User: What surface does this minibinder cover on its target, a DUF3226 domain-containing protein from an unclassified Butyrivibrio?

Target: MNKIILCEGETDAILLSYYLGKVAGWEYCKKAPDGIAIKSNTFDQSVNWYKKDDDRLLICSVGGKDKFAEFFRSTVMRPIVDAGAFSRIALVLDRDDKEIQSIEAHASSVFKPVVTTMKNNEWIKNSYMDAYGIEQAIDALLVVIPTEHQGALETLMLDSIAENSYDEAIVKRAGEFVDEMKTVASRYINGRRKEIKAHLGVTWAVQYPEKVFKLINEQILSVKWENSEVLRKCFEQLIKI

Starting binder: MSEEMEEIVKEVVKRRSKENGLSPEQEAELYERLLSNAENYVPVNPQDKEDGFEKLREKLELGVDEFLAE

A model of the two together, with the target as the first chain:
């Protein structure tokens, strides 16, 4: 059966592909299933296929939090409605400064009319009318990152890194440094998203000084995310996709 | 940026510029934009280097489409 995950950016996709590979056995597969034509629409999007036994997984990064509905409607909805392309769909969203119920309401609107109900960290059975007027079923999952507090992907990563007691001190000191610098560096650190990115960047600059000029995927892939209790809890339903 | 990635940018620009009859000025603008895109490219599946280049080429074609739609 075919499964699909939508996430915000390529960094999300890198973490998800690593994690699902290590914990749930998904392997990268260059070849799409026959009869499914889902491709990126812009440079900032990515689509990558994975396989596990006879199952196929598509991970899409849509290029920003405002692009989910547009990407779904323009690219994903037709394969579902016309051919029943996917049996499970998951949406991975940053929490930011919002309440879980607000995010659930937004997520439930993203996939209409295919999905009408999504709950954080719970697979919900939905039904839709296909192109032939037949009622079909699809399971839907919302994954809000982080779940337990405000933040984004970088926050989830920092929480996971800080599980190690040696690195916890580094994460704390890096956060204190960024907090001090944001009052004098408002040209560069001018918003919550940049503060969180700076926090992660300083942390990794200390952990991996030899990688300061490498691509960010090298730092991401240096961490053993599969050993994280934070990620295990956050992704406990996602790994069942 | 690697020499291999720069060659991919050059190939896409040359071919797509010819296909669309771009002026030398338009072609230079396209080249600068695609170089910038390639500099920001981060492969999702880095273990397969050839796949990374194939994905980059696909993304650059989308960059051309965006440029032409302006």
């Amino acid at each position: 059966m075919n499964k699909i995950i939508l996430c915000e950016g390529e960094t999300d996709a890198i973490l998800l592909s690593y994690y699902l590979g290590k914990v749930a056995g998904w392997e990268y597969c260059k070849k799409a299933p026959d009869g499914i034509a889902i491709k990126s629409n812009t440079f900032d999007q990515s689509v990558n296929w994975y396989k596990k036994d006879d199952d196929r997984l598509l991970i899409c990064s849509v290029g920003g939090k405002d692009k989910f509905a547009e990407f779904f409607r323009s690219t994903v909805m037709r394969p579902i409605v016309d051919a029943g392309a996917f049996s499970r769909i998951a949406l991975v969203l940053d929490r930011d400064d919002k309440e879980i119920q607000s995010i659930e309401a937004h997520a439930s609107s993203v996939f209409k009319p295919v999905v009408t109900t999504m709950k954080n960290n719970e697979w919900i059975k939905n039904s839709y009318m296909d192109a032939y007027g037949i009622e079909q079923a699809i399971d839907a999952l919302l994954v809000v990152i982080p779940t337990e507090h405000q933040g984004a992907l970088e926050t989830l990563m920092l929480d996971s890194i800080a599980e190690n007691s040696y690195d916890e001190a580094i994460v704390k000191r890096a956060g204190e440094f960024v907090d001090e610098m944001k009052t004098v560096a408002s040209r560069y650190i001018n918003g919550r998203r940049k503060e969180i990115k700076a926090h992660l960047g300083v942390t990794w600059a200390v952990q991996y000084p030899e990688k300061v000029f490498k691509l960010i995927n090298e730092q991401i892939l240096s961490v053993k995310w599969e050993n994280s209790e934070v990620l295990r809890k956050c992704f406990e339903q996602l790994i069942k996709i | 940026m690697s020499e291999e990635m720069e060659e991919i940018v050059k190939e896409v620009v040359k071919r797509r510029s010819k296909e669309n009859g771009l002026s030398p000025e338009q072609e230079a603008e396209l080249y600068e934009r695609l170089l910038s895109n390639a500099e920001n490219y981060v492969p999702v599946n880095p273990q397969d280097k050839e796949d990374g280049f194939e994905k980059l080429r696909e993304k650059l074609e989308l960059g051309v489409d965006e440029f032409l739609a302006e």

Expert: It covers the target's S40 to Q45 loop, including aromatic F43, the adjoining strand with N48 and Y50, nearby Y28 and K30, and helical patches around I14 and N217. The binder mainly uses its third helix and the loop before it. All structures and binding outcomes here are computed, with no experiment behind them.

User: What happens with N to Y at position 45, K to F at 59 and E to N at 66?

Expert: This mutant is expected to be a far weaker binder than the start, with no reliable placement. Originally, binder N45 hydrogen-bonds to target N48 and Y50, K59 forms a salt bridge with target E10, and E66 bonds to the target's F43 backbone. Phenylalanine cannot keep that bridge, but no mutation is isolated.

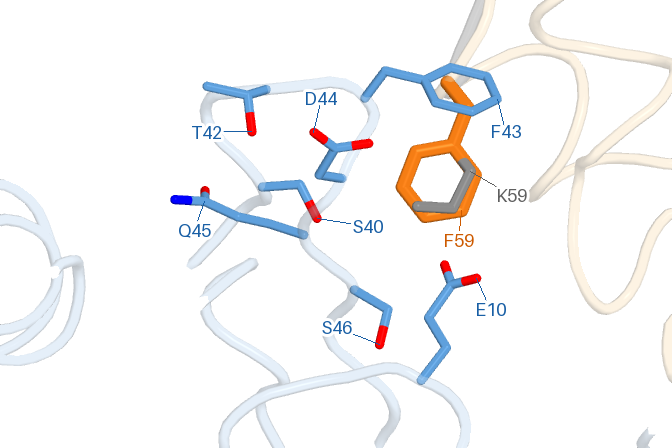
K to F at 59 on the earlier pose, near target E10 and F43, with old side chains gray, new ones orange and target residues blue. The close-ups each come from a single predicted structure, whose polar contacts are dashed; a bond that most other predictions lack is treated as absent in the text.

User: And E to R at 54, K to F at 55 and L to E at 60, in the third helix?

Expert: A large predicted loss, with the docking uncertain. Binder K55 starts out hydrogen-bonded to the target's V47 backbone, which phenylalanine's ring cannot imitate. E54 and L60 only graze target K30 and F43 respectively, though either could contribute.

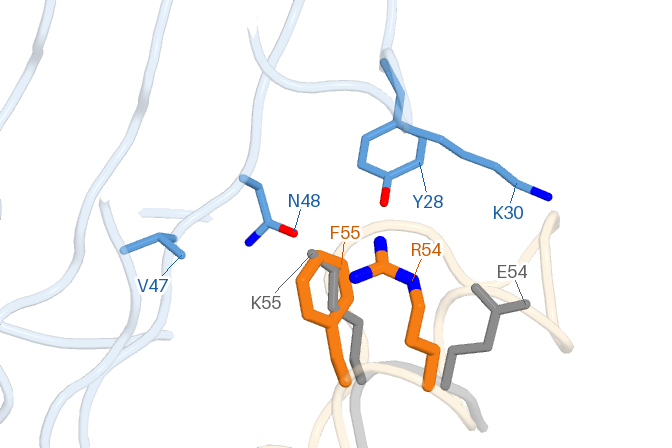
K to F at 55 and E to R at 54, with target K30 and V47.

User: What about E to G at 54, L to R at 60 and E to K at 66?

Expert: The modelled interaction gets much weaker, and no dependable complex emerges. The charge reverses at binder position 66, which normally meets target T42 and F43. Glycine may also loosen the helix, and arginine replaces a hydrophobic side chain near target F43.

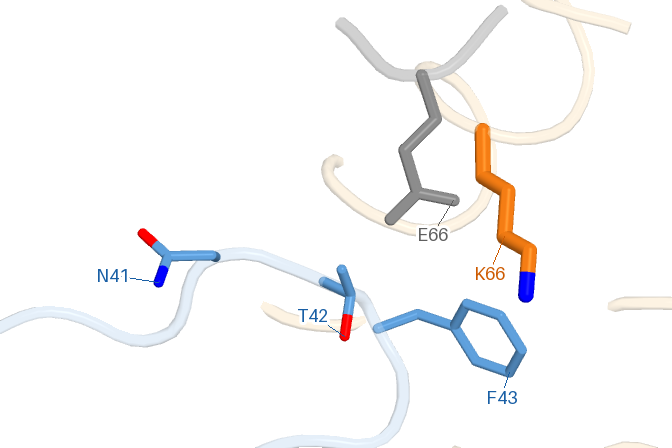
E to K at 66, with target T42 and F43.

User: How about N to L at 37, Y to I at 41 and V to M at 44?

Expert: These are predicted to be severely damaging, leaving the binder's position unresolved. Its N37 originally touches target F43, Y41 is peripheral, and V44 rests against target A13 and I14. Methionine might crowd that spot, but the effects cannot be separated.

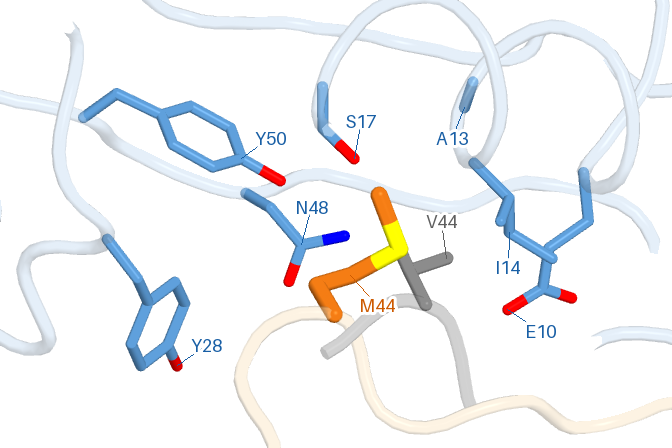
V to M at 44, with target A13 and I14.

User: And A to N at 38, Y to R at 41 and L to E at 62?

Expert: The set is predicted to be highly deleterious, without a trustworthy pose. Binder L62 normally lies along target S40, N41 and T42, where burying a charge could be costly. A38 and Y41 only brush the target, yet might support the binder's fold.

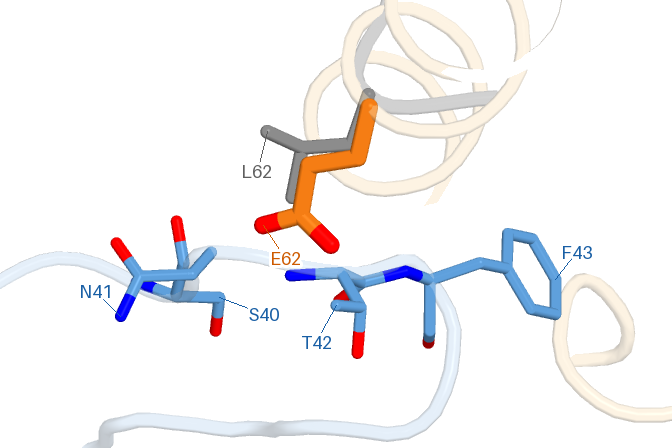
L to E at 62 on the earlier pose, with target S40, N41 and T42.

User: What does N to K at 37, in the second helix, do alone?

Expert: It gives a large predicted gain and becomes the running best. Like asparagine, lysine touches target F43, but now binder L56 and L60 meet that residue too. Lysine's long hydrocarbon stem may help seat the ring in a hydrophobic cradle.

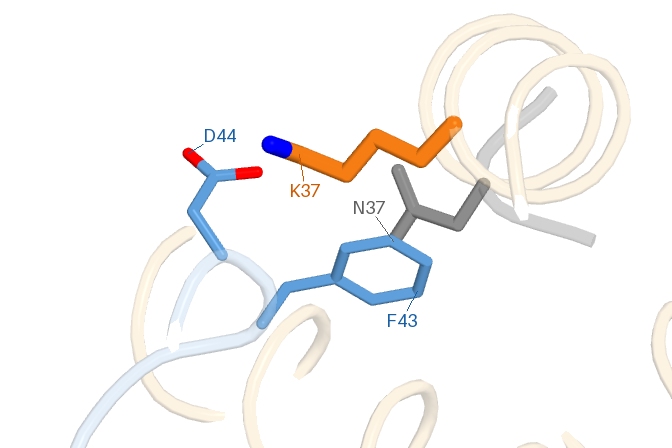
N to K at 37, with target F43 and D44.

User: Keeping K37, what about N to T at 45, in the loop?

Expert: The modelled interaction gets weaker. Threonine still touches target Y28 but loses asparagine's hydrogen bonds to target N48 and Y50, perhaps because its reach is shorter. The salt bridge with target K30 passes from binder D48 to D51.

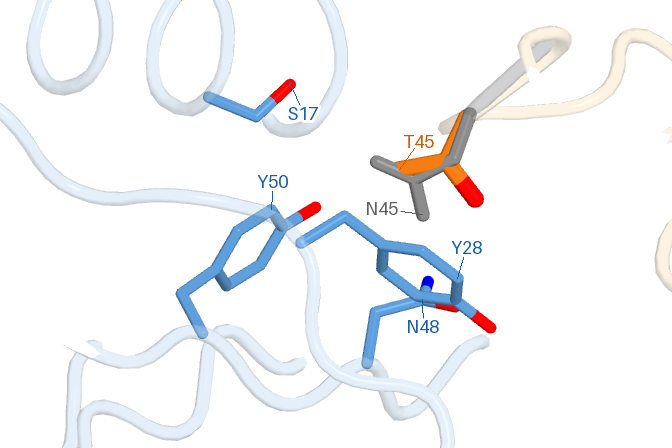
N to T at 45, with target Y28, N48 and Y50.

User: And P to L at 43, in the same loop?

Expert: Expect a much weaker binder. Leucine touches target L215, but the backbone hydrogen bond to target N217 disappears. The pose shifts, and binder V42 leaves target I216 and N217. Proline's rigidity probably helps shape this loop.

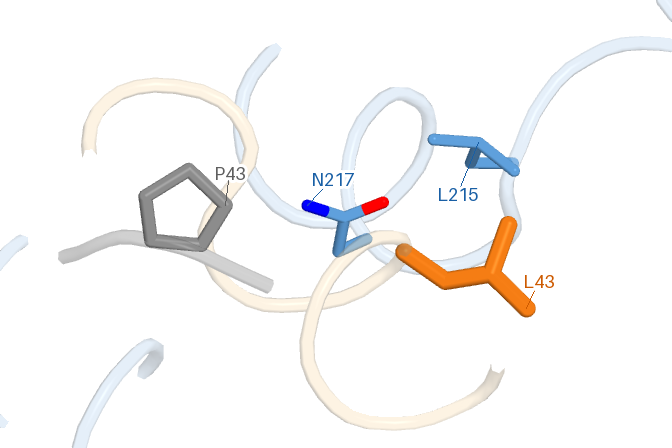
P to L at 43, with the old binder laid onto the new pose, beside target L215 and N217.

User: What about E to Y at 54?

Expert: It is predicted to be neutral, so the running best stands. Tyrosine leans on target K30, which glutamate only skims, while binder D48 loses its bridge to that lysine and D51 leaves target Y28. Gains and losses seem to cancel.

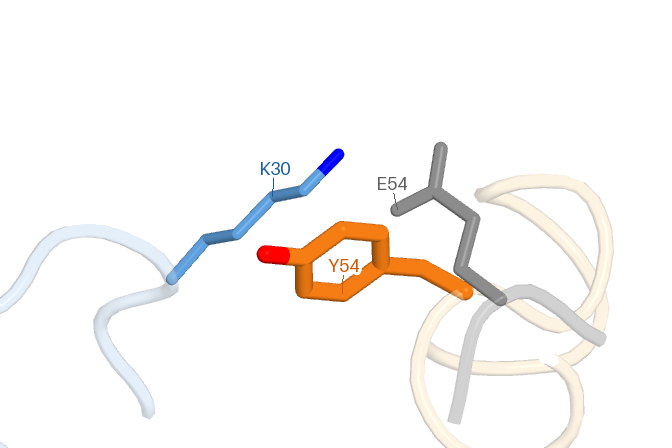
E to Y at 54, with target K30.

User: And K to Q at 37?

Expert: That is a predicted loss. Glutamine still meets target F43, but binder L56 and L60 no longer do. This suggests that lysine helps through how the surrounding side chains settle against the ring.

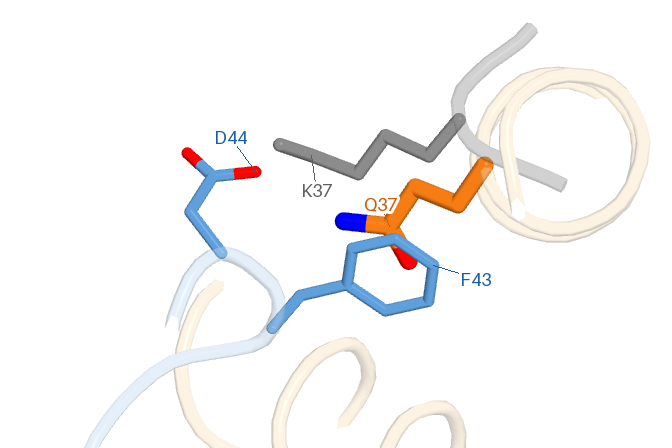
K to Q at 37, with target F43 and D44.

User: How does A to D at 38 fare?

Expert: It is predicted to be very damaging. Both side chains scarcely reach target F43, so direct contacts explain little. Further off, binder V44 leaves target A13 and I14, and N45 loses its bond to target N48. A charge here may disturb the loop's seating.

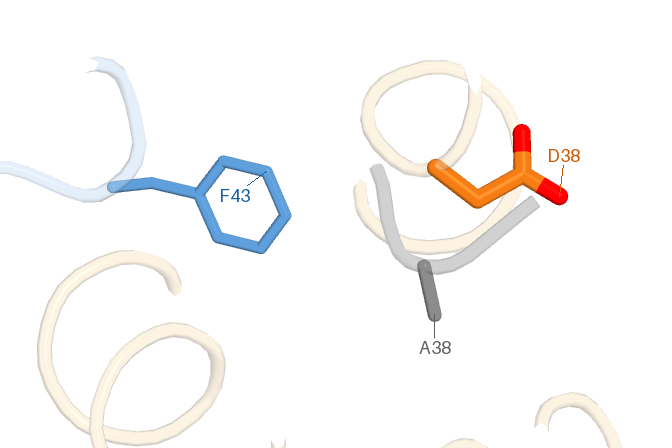
A to D at 38, with target F43.

User: What of K to A at 18, N to T at 45 and D to N at 65?

Expert: This mutant is expected to be a weaker binder than the running best. Binder positions 18 and 65 have no lasting target contact before or after. T45 again lacks the bonds to target N48 and Y50, consistent with its effect alone.

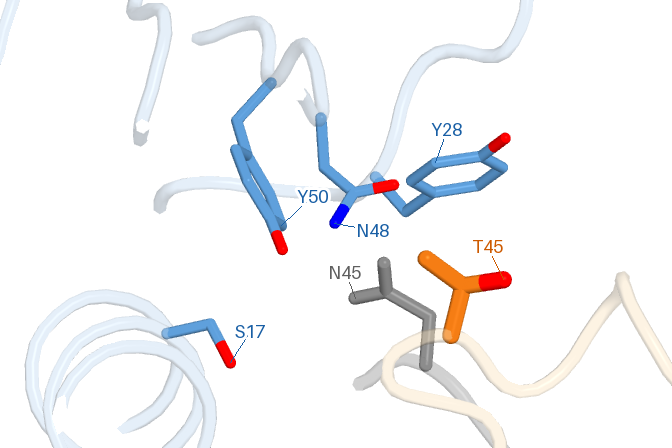
N to T at 45, with target N48 and Y50.

User: And D to Y at 48, in the loop?

Expert: It is predicted to be tolerated, leaving the running best unchanged. Tyrosine trades the salt bridge with target K30 for contact with target Y28. Binder D51 takes over the bridge, which may compensate, although E66 loses its contacts.

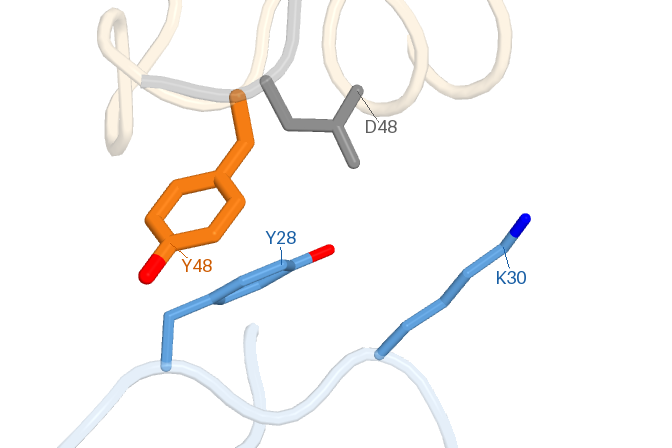
D to Y at 48, with target Y28 and K30.

User: What about D to N at 51, in the third helix?

Expert: The mutation is predicted to be deleterious. Asparagine preserves the hydrogen bond to target Y28 and the contact with K30, but binder D48 loses its bridge to that lysine. Less negative charge nearby is a plausible cause.

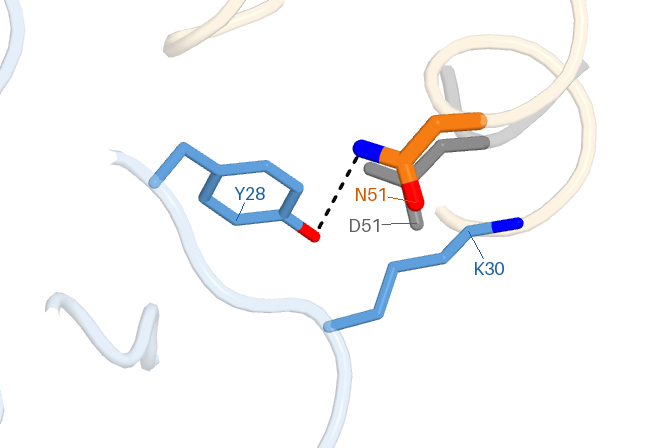
D to N at 51, with target Y28 and K30.

User: And A to G at 38, P to A at 43 and L to V at 62?

Expert: The result is a steep predicted loss, with no convincing arrangement of the pair. The first two mutations may add flexibility to the binder, while valine offers less reach than leucine toward target S40, N41 and T42. Any could be responsible.

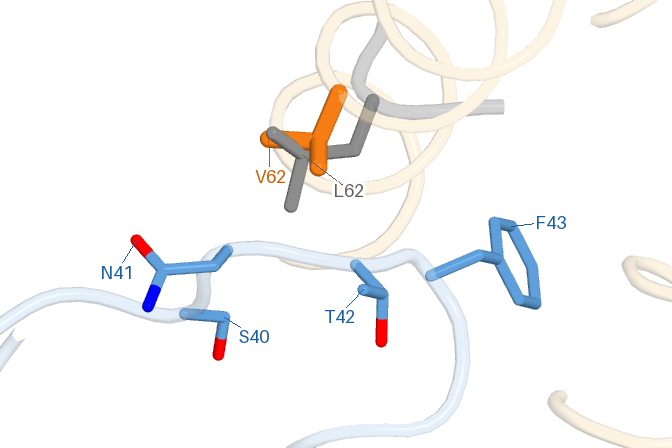
L to V at 62, with target S40, N41 and T42.

User: What does N to Y at 45 do alone?

Expert: The modelled interaction gets weaker. Tyrosine keeps no stable target contact, giving up asparagine's bonds to N48 and Y50, and binder P43 loses its bond to target N217. The ring may be too bulky here.

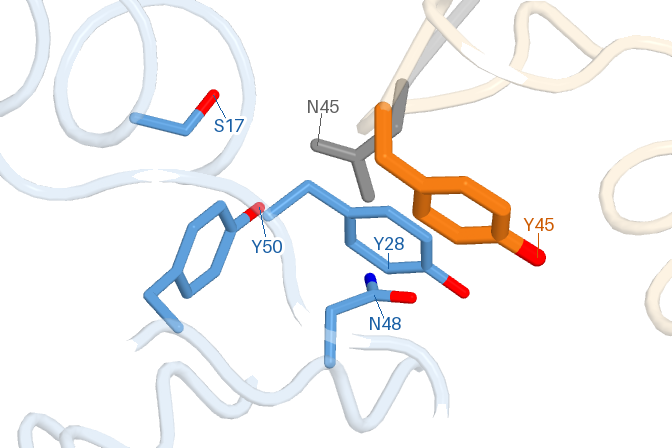
N to Y at 45, with target N48 and Y50.

User: How about N to T at 45, Q to M at 47 and D to P at 48?

Expert: Together they are predicted to be advantageous, and this becomes the running best. Binder T45 now hydrogen-bonds to target S17 and Y50. Position 47, previously unengaged, joins P48 against target Y28, while D51 inherits the bridge to target K30. Binder P43's bond to target N217 and L56's contact with target F43 are lost. Since threonine alone is a predicted loss, its neighbors probably reshape the loop to suit it, though their shares are unknown.

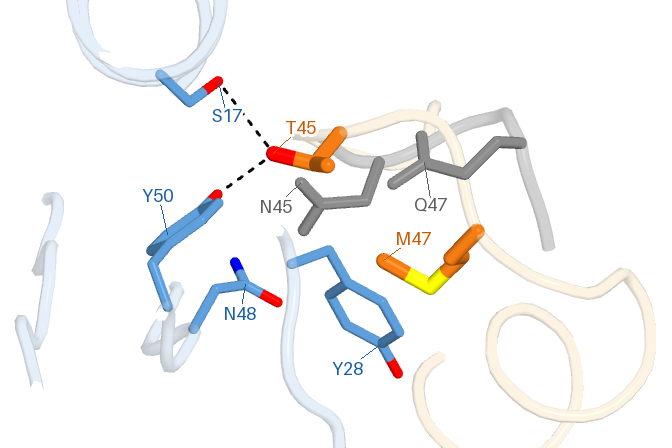
N to T at 45 and Q to M at 47, with target S17, Y28 and Y50.

User: From there, what about K to Q at 37, V to A at 44 and A to K at 69?

Expert: This is expected to be a far weaker binder. Binder A44 gains a backbone bond to target S17 but loses valine's contacts with target E10, A13 and I14. T45 loses its bond to S17, and P46 leaves target L221. Q37 still touches target F43, and position 69 stays unengaged. Lost hydrophobic bulk may matter, but glutamine already carries a predicted loss alone.

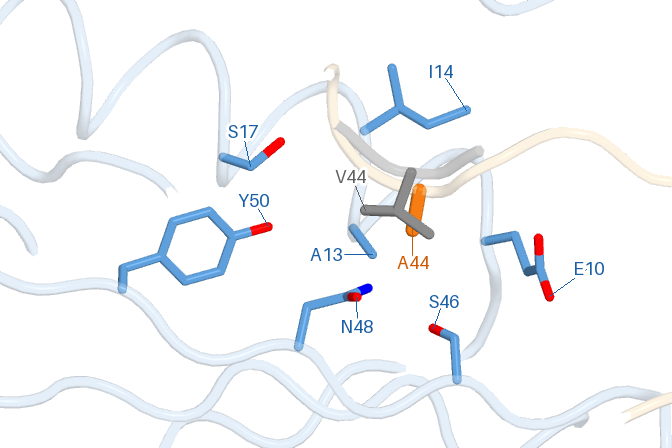
V to A at 44, with target E10, A13, I14 and S17.

User: Which design comes out best?

Expert: The one carrying K37, T45, M47 and P48. It has a confidently modelled interface and is expected to be a far stronger binder than the start.

Final binder: MSEEMEEIVKEVVKRRSKENGLSPEQEAELYERLLSKAENYVPVTPMPKEDGFEKLREKLELGVDEFLAE

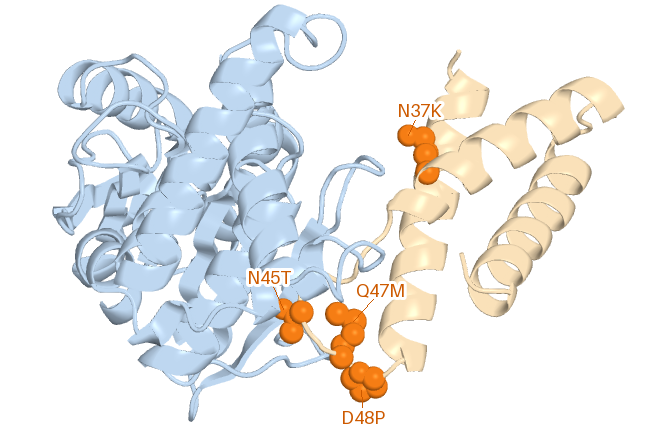
The final complex, target pale blue and binder pale orange, with changed side chains as orange spheres.

User: What does this target want from a binder?

Expert: The predictions favor lysine at binder position 37 against target F43, and a loop with V44 on target A13 and I14 and P46 on target L221. Position 45 suits a small hydrogen-bonding side chain facing target Y50: asparagine, or threonine when nonpolar M47 and P48 cover target Y28. An acid at binder position 51 complements target K30.

Binder K55 and K59 supply bonds to the target backbone, K59 pairs with target E10, and L62 and E66 line the target loop around T42. These four are changed only in combinations, so their individual importance is uncertain. The predictions argue against glutamine at binder position 37, aspartate at 38, leucine for the proline at 43, tyrosine at 45 and removing the charge at 51.